# Design review: a nanobody against a Diversispora HMG box protein

The target is an HMG box domain-containing protein from Diversispora, possibly a single domain of it: MDLQTRANNLLINLNIHPPPNIENVINSKNFKKSSRRHGNYTGFKLLRFNVANKSKLLGENNPFIISKISNFLWENSTKREKSEYIDLAKRIKALLRNKKMTIP

The starting binder is a 114-residue nanobody: QVQLVESGGGLVQVGGSLRLSCVVSGSIRYIVAMGWYRQAPGKRREMVADINFLDSTKYAGSVKGRFTISRDNAKKTSYLQMNNVKPEDTGVYYCRLLVKPIYWGQGTQVTVSS

Modelled complex:
């Protein structure tokens, strides 16, 4: 199956709205690994994070496909849907700044 | 369940213009990639135009410069703008969703008359 067909089929099957719970983000391995580099989280970066995780569950790990899919999904999300990701980013930043986040 | 419905076909004079529409309905949120195909009487169904999810387009040589494919994800619709039509453009035009499994529309007749 070619790259375009894989991307098209993934887009049909992905459901990335609403964003994940804040607990699922902060407890993930990828989040814990890169908190220093991700001190400036954006709504798009969180959408991409969710796309990557859900794509993996559907058997797709190619970072080029994930990047293209994430750009497409962000561009085609409504203002409200984008704001939900932006709000999640603000809440994560507040948690990290307060240094009250518990890491299991 | 996904359904594709073509519209906008009909009679058009040589050199004229016609715009076909393909509305996608059902449990699909995004029109990611679409194709338009045509079948003339007694001939095989042939590709006319494709558009992928990055808006990159591909055209059959016989229609290049005359036809334009586009899509509108908000309306879940693909368009085929047919300009400067020729008698050889006569046929049934089908839209296709470029995913697996394959989804086809029912077709819309385009007839070019002199």
């Amino acid at each position: 199956m070619d790259l375009q067909t894989r991307a098209n089929n993934l887009l049909i099957n992905l459901n990335i709205h609403p964003p994940p719970n804040i607990e699922n983000v902060i407890n993930s391995k990828n989040f814990k690994k890169s908190s220093r580099r991700h001190g400036n989280y954006t709504g798009f970066k969180l959408l991409r994070f969710n796309v990557a995780n859900k794509s993996k569950l559907l058997g797709e790990n190619n970072p080029f496909i994930i990047s293209k899919i994430s750009n497409f999904l962000w561009e085609n999300s409504t203002k409200r849907e984008k704001s939900e990701y932006i709000d999640l980013a603000k809440r994560i930043k507040a948690l990290l700044r307060n240094k009250k986040m518990t890491i299991p | 369940q996904v359904q594709l419905v073509e519209s906008g076909g009909g009679l058009v004079q040589v050199g004229g213009s016609l715009r076909l529409s393909c509305v996608v309905s059902g449990s699909i949120r995004y029109i990611v990639a679409m194709g338009w195909y045509r079948q003339a009487p007694g001939k095989r169904r042939e590709m006319v135009a494709d558009i992928n999810f990055l808006d990159s387009t591909k055209y059959a040589g016989s229609v290049k410069g005359r036809f334009t494919i586009s899509r509108d994800n908000a309306k879940k619709t693909s368009y085929l703008q047919m300009n400067n039509v020729k008698p050889e453009d006569t046929g049934v035009y089908y839209c296709r969703l470029l995913v697996k499994p394959i989804y086809w529309g029912q077709g819309t007749q385009v007839t070019v008359s002199s």

The site is mostly helical. One side presents the target's Gln4, Ala7, Asn8, Leu11 and Ile12, and the other its Lys68, Phe72, Leu73 and Asn76, with Glu81 nearby. All three of the nanobody's CDR loops make contact. Numbering runs sequentially along each chain, without an antibody numbering scheme.

Changes in binding reflect how a structure prediction model rates each variant's interface, so structures and outcomes alike are computed, not measured. Each candidate is built from and compared with the incumbent, the best design so far.

## CDR1 and the target's hydrophobic patch

I28L leaves predicted binding about the same. Leucine at binder position 28 rests against the target's Ile12 as isoleucine does, although the binder's Val32 loses touch with the target's Phe72. This spot appears to accept either branching pattern, and the starting design remains the incumbent.

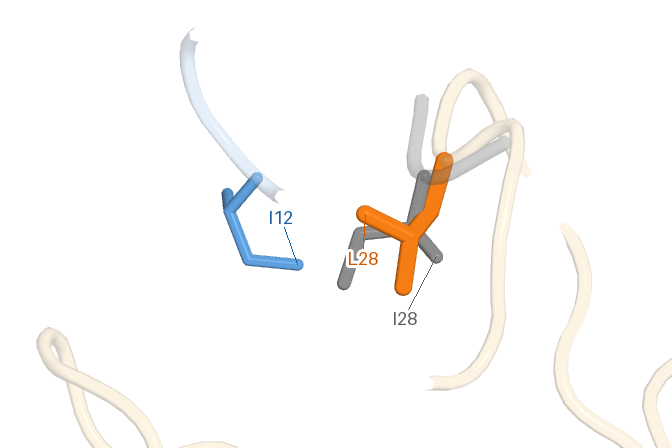
Substitution I28L beside the target's Ile12, with the old side chain gray, the new one orange and target residues blue. Only one of the repeated predictions is pictured each time, with dashes for its possible hydrogen bonds; the description keeps to bonds found in a majority of the models.

Y30D + V32F is expected to hurt. In the incumbent, the binder's Tyr30 lies against the target's Phe72, Leu73 and Asn76, while its Val32 meets the target's Asn8, Leu11 and Phe72. The candidate has no reliable pose from which to read new contacts. A carboxylate could be costly on this largely nonpolar surface, and phenylalanine could crowd the valine's space, but the two effects cannot be separated.

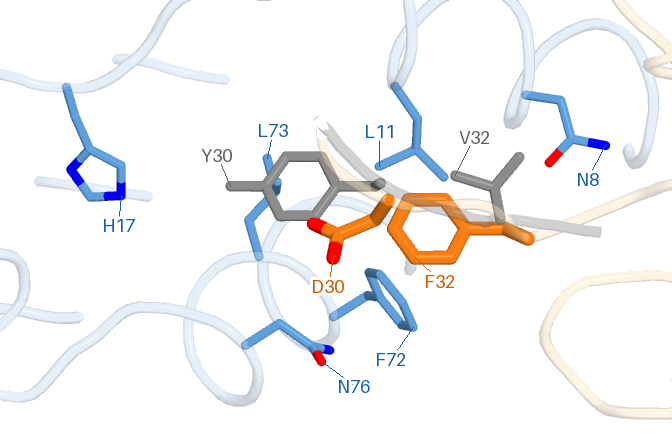
Y30D + V32F with the target's Asn8, Leu11, His17, Phe72, Leu73 and Asn76.

## Around the target's N-terminus

A33S + K58R brings a large predicted gain and becomes the incumbent. In CDR2, Lys58 has no stable contact, whereas Arg58 forms a salt bridge with the target's Asp2, lies against Gln4 and hydrogen-bonds to Thr5. The broad guanidinium group suits such an acidic, polar corner. Binder position 33 only grazes the target as either alanine or serine.

The pose also moves. The binder's Tyr30 gains the target's Leu11, its Val32 trades Phe72 for Ile12, and its Asp50 bonds to Gln4. Meanwhile, the binder's Phe53 leaves the target's Lys68, and its Leu98 loses a backbone bond to Asn8. Arginine offers the more visible explanation, but the gain belongs to the pair.

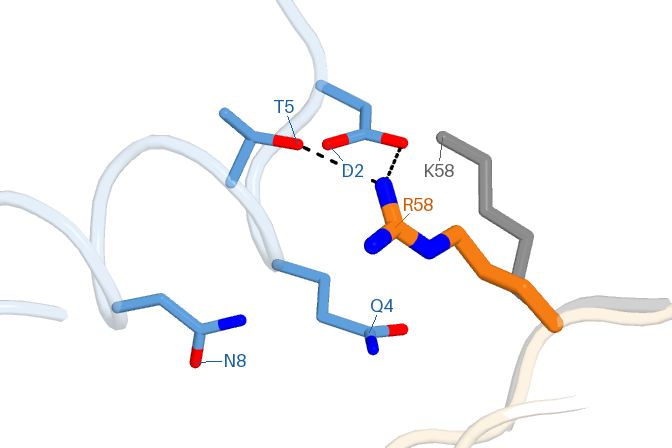
K58R near the target's Asp2, Gln4, Thr5 and Asn8, with the old binder laid onto the new pose.

With S56N + R58K, the binder is predicted to bind more weakly. In this pose Lys58 keeps the contacts that arginine makes with the target's Asp2, Gln4 and Thr5. The binder's Asn56 still sits against Gln4, but bonds to it through the backbone where serine uses its side chain. These similar contacts do little to explain the loss, and the incumbent stays.

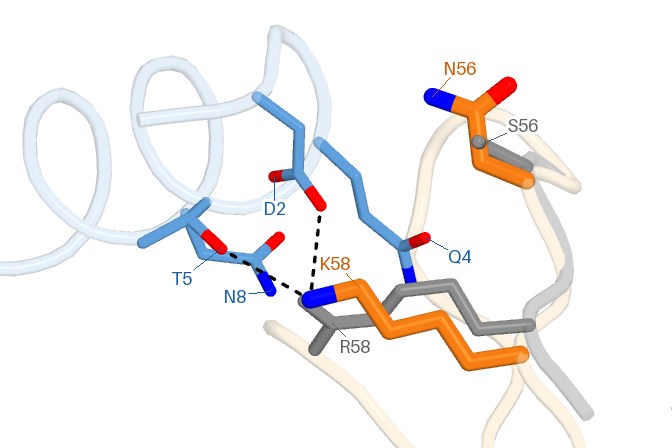
S56N + R58K with the target's Asp2, Gln4, Thr5 and Asn8.

For S33K + T57S, the predicted effect is strongly negative. The incumbent's Ser33 only brushes the target's Asn8, and its Thr57 only brushes Gln4; the candidate cannot be placed with confidence. A long, charged lysine may not fit where alanine and serine do, though losing the threonine's methyl group could also matter.

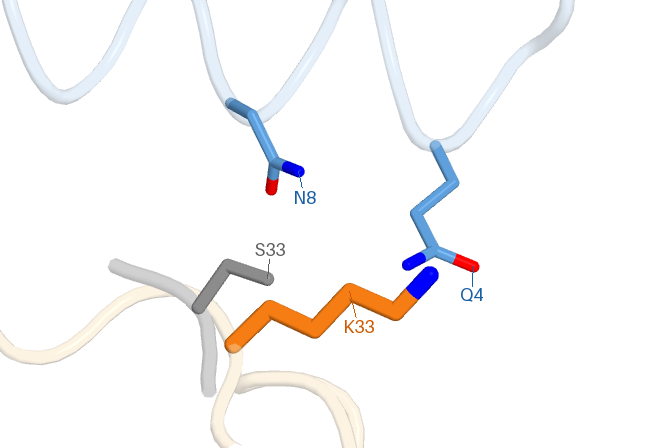
S33K near the target's Gln4 and Asn8.

## CDR3 and the CDR2 tip

I102S is expected to hurt substantially. Neither side chain at this CDR3 position holds a contact with the target, yet the pose shifts. The binder's Tyr30, Val32 and Asp50 lose the target's Leu11, Ile12 and Gln4, respectively. In exchange, its Ile28 reaches Ile12 and its Ser33 bonds to Gln4 and Asn8. The isoleucine may support the loop from within the nanobody, and it is retained.

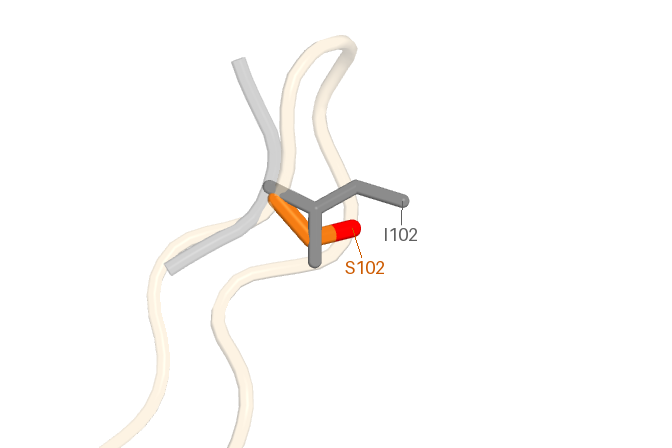
I102S, with the old binder laid onto the new pose and no target residue close enough to draw.

P101S is predicted to bind more tightly and takes over as the incumbent. This CDR3 position also makes no lasting contact with the target, before or after. Elsewhere, the binder's Ser56 switches from a side-chain bond to a backbone bond with the target's Gln4, which hardly explains the result. Removing proline's backbone constraint may let the loop settle more comfortably.

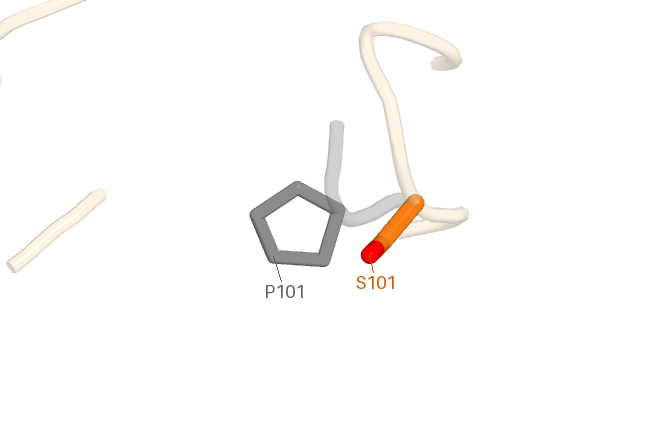
P101S, with no target residue near enough to be drawn.

L54W + V99T is expected to help, and both substitutions are carried forward. At the CDR2 tip, Leu54 touches only the target's Lys68, while Trp54 spans Gln4, Ala7, Phe64 and Lys68. The broad indole can cover both an aromatic neighbour and the aliphatic stem of the lysine. In CDR3, position 99 just skims the target's Ile12 as either valine or threonine.

The binder's Phe53 also regains the target's Lys68, its Ser56 recovers the side-chain bond to Gln4, and its Lys100 bonds to the backbone of Leu14. Its Val32 loses the target's Ile12, and its Asp50 and Asn52 loosen from Gln4. Tryptophan is the likelier contributor, although it is not tested alone.

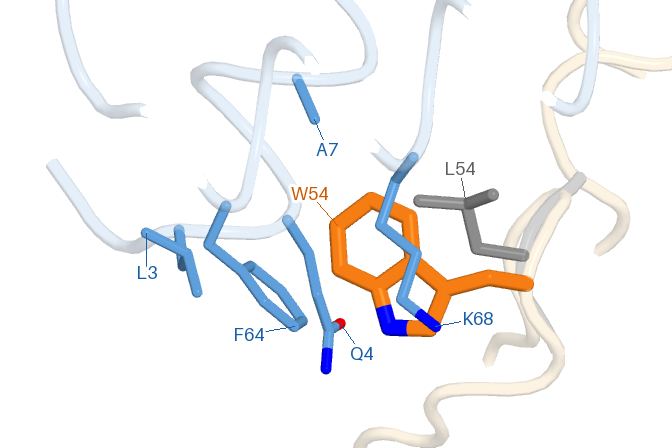
L54W among the target's Leu3, Gln4, Ala7, Phe64 and Lys68.

## The central contacts and their rim

Y30H + L98K gives a large predicted loss. The incumbent's Tyr30 covers the target's Leu11, Phe72, Leu73 and Asn76, and its Leu98 in CDR3 rests on Asn8 and Ile12. No dependable pose emerges for the candidate. Both substitutions make a packing residue more polar, with a smaller ring at one position and a charge at the other, so either could be responsible.

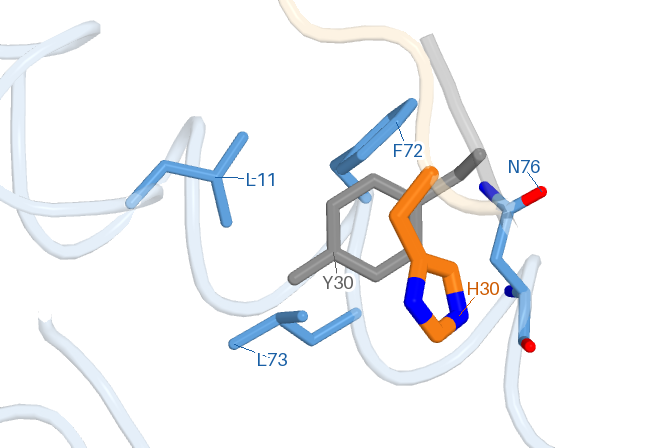
Y30H with the target's Leu11, Phe72, Leu73 and Asn76, the variant laid onto the earlier design's pose.

F53Y + T57S is predicted to bind much more weakly. The binder's Phe53 in CDR2 nestles among the target's Ala7, Leu11, Lys68, Ile69 and Phe72. Tyr53 keeps Leu11 and Phe72 and bonds to the backbone of Lys68, but gives up the other packing. The binder's Trp54 also loses the target's Gln4 and Phe64, and its Tyr30 loses Leu11. The hydroxyl may keep the ring from seating fully. Binder position 57 stays marginal to the interface, but an indirect effect remains possible.

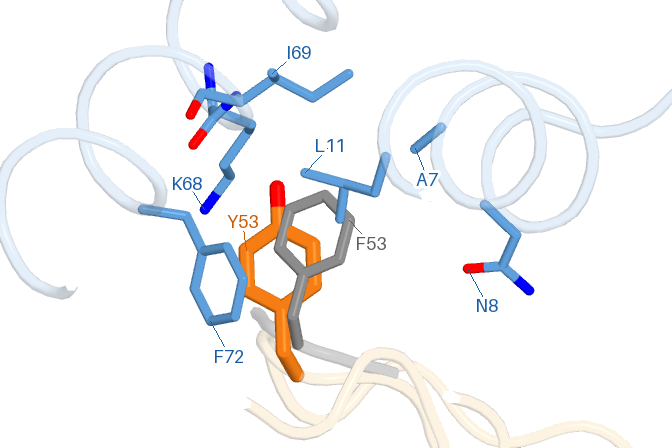
F53Y among the target's Ala7, Asn8, Leu11, Lys68, Ile69 and Phe72.

The predicted effect of Y30F + W54E is negative. The binder's Phe30 keeps the target's Phe72, Leu73 and Asn76 but misses Leu11. Its Glu54 forms a salt bridge with the target's Lys68 while giving up tryptophan's contacts with Gln4, Ala7 and Phe64. That new charge pair, even with added contacts from the binder's Asn52 to the target's Gln4 and Asn8, does not appear to repay the lost packing.

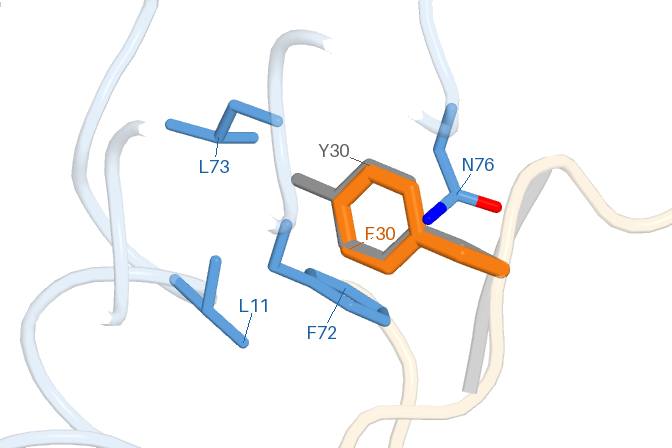
Y30F beside the target's Leu11, Phe72, Leu73 and Asn76.

R29N + D50L is also expected to hurt. In CDR1, Arg29 forms a salt bridge with the target's Glu81, whereas the shorter, neutral Asn29 merely grazes Asn76. In CDR2, Asp50 has a faint contact with the target's Gln4 and Leu50 has no stable one. The binder's Arg58 also loses the target's Gln4 and Thr5. Polar contacts thus weaken at both ends of the site, and either loss could matter.

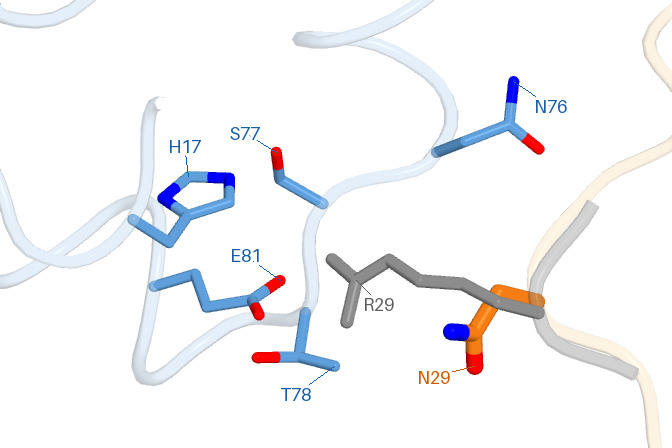
R29N near the target's His17, Asn76, Ser77, Thr78 and Glu81.

## CDR2 between the target's helices

A large predicted loss follows F53R + S56G. The binder's Arg53 retains only the target's Phe72 from the phenylalanine's cradle, and glycine at 56 gives up serine's hydrogen bond to Gln4. The binder's Trp54 trades the target's Phe64 for Leu11, and its Arg58 loses the salt bridge to Asp2. A charge probably suits this nonpolar hollow poorly, though the missing serine may contribute.

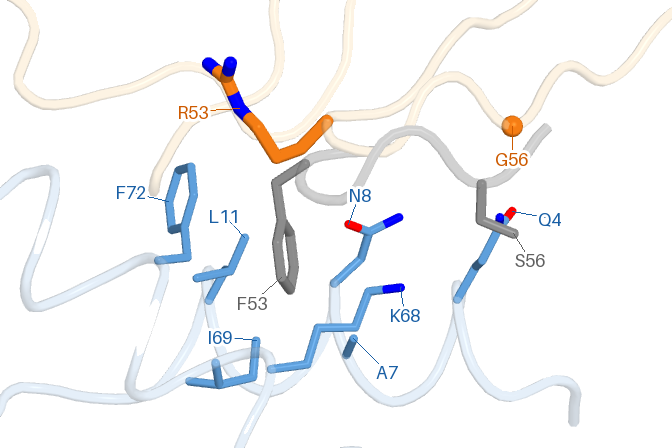
F53R + S56G with the target's Gln4, Ala7, Asn8, Leu11, Lys68, Ile69 and Phe72.

F53V + T99M is expected to hurt considerably. Valine is hydrophobic but short, and from binder position 53 it reaches only the target's Phe72. The binder's Trp54 leaves Phe64 for the target's Leu11 and Ile69, as though filling the vacancy. Methionine at binder position 99 makes no more of the target's Ile12 than threonine does.

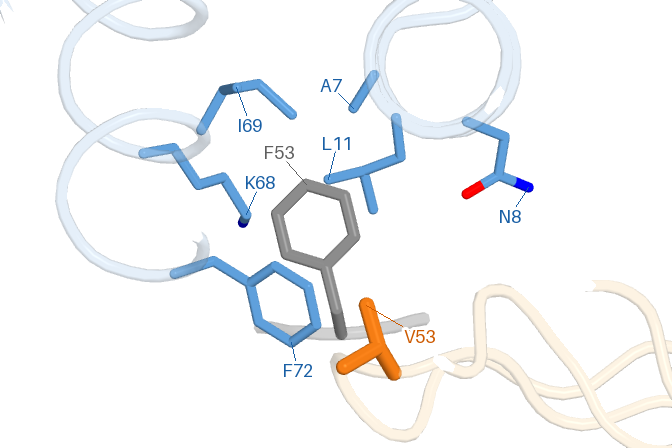
F53V with the target's Ala7, Asn8, Leu11, Lys68, Ile69 and Phe72.

F53V + R58Q is likewise predicted to bind far more weakly. The binder's Val53 again holds only the target's Phe72, and its Trp54 exchanges Gln4 and Phe64 for Leu11 and Phe72. The neutral Gln58 keeps a bond to the target's Thr5 but loses Asp2 and Gln4. Similar disruption with two different partner substitutions suggests that valine underfills the hollow.

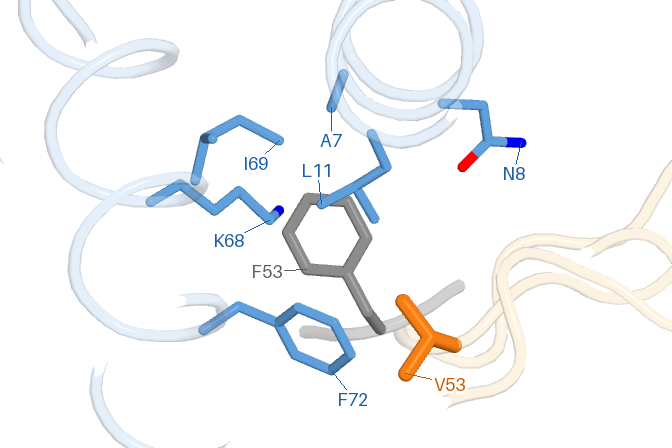
F53V shown against the target's Ala7, Asn8, Leu11, Lys68, Ile69 and Phe72.

For N52F + T57S, the predicted loss is large. The binder's Asn52 lightly touches the target's Gln4 and Asn8, and Phe52 packs against both. However, the binder's Phe53 loses the target's Ala7, and its Arg58 loses the bond to Gln4. A bulky ring on these polar residues may displace better contacts. Ser57 still only brushes the target, but every candidate carrying T57S fares much worse, so it cannot be cleared.

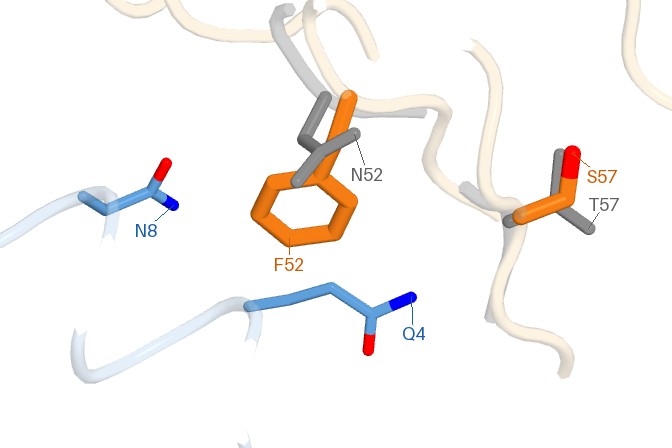
N52F + T57S near the target's Gln4 and Asn8.

## What the target wants

The best design carries A33S + L54W + K58R + V99T + P101S. It has a confidently modelled interface and a large predicted gain over the start.

Its sequence is: QVQLVESGGGLVQVGGSLRLSCVVSGSIRYIVSMGWYRQAPGKRREMVADINFWDSTRYAGSVKGRFTISRDNAKKTSYLQMNNVKPEDTGVYYCRLLTKSIYWGQGTQVTVSS

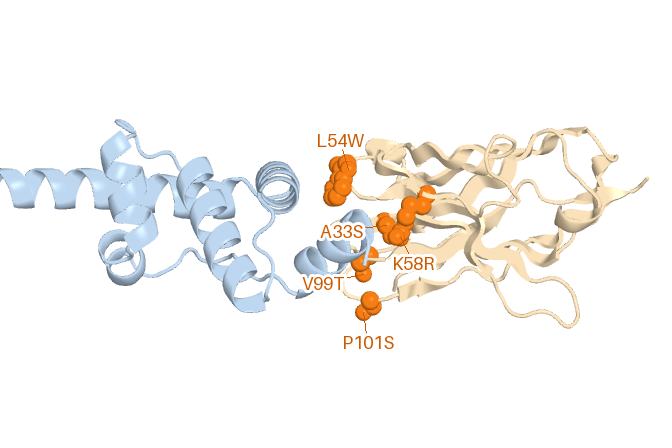
The final complex, with the target pale blue, the binder pale orange and side chains that differ from the start as orange spheres.

The predictions favor an aromatic core on the binder: Phe53 in the hollow lined by the target's Ala7, Leu11, Lys68, Ile69 and Phe72, Trp54 extending to Phe64, and Tyr30 covering Leu11, Phe72, Leu73 and Asn76. The binder's compact, nonpolar Val32 and Leu98 complete the packing around the target's Asn8, Leu11 and Ile12.

At the rim, they favor positive charges and hydrogen-bonding groups. The binder's Arg58 pairs with the target's Asp2 and bonds to Gln4 and Thr5, while its Arg29 pairs with Glu81. Its Ser56 bonds to the target's Gln4, and its Lys100 to Asn15 and the backbone of Ile12 and Leu14. Away from the contacts, single substitutions support serine over proline at binder position 101 and isoleucine over serine at 102.

The predictions argue against putting charge in the binder's core, shrinking or hydroxylating Phe53, adding bulk at 32, 33 or 52, and replacing Thr57 with serine. These cautions all come from paired substitutions, so each is less certain than the outcome of its pair.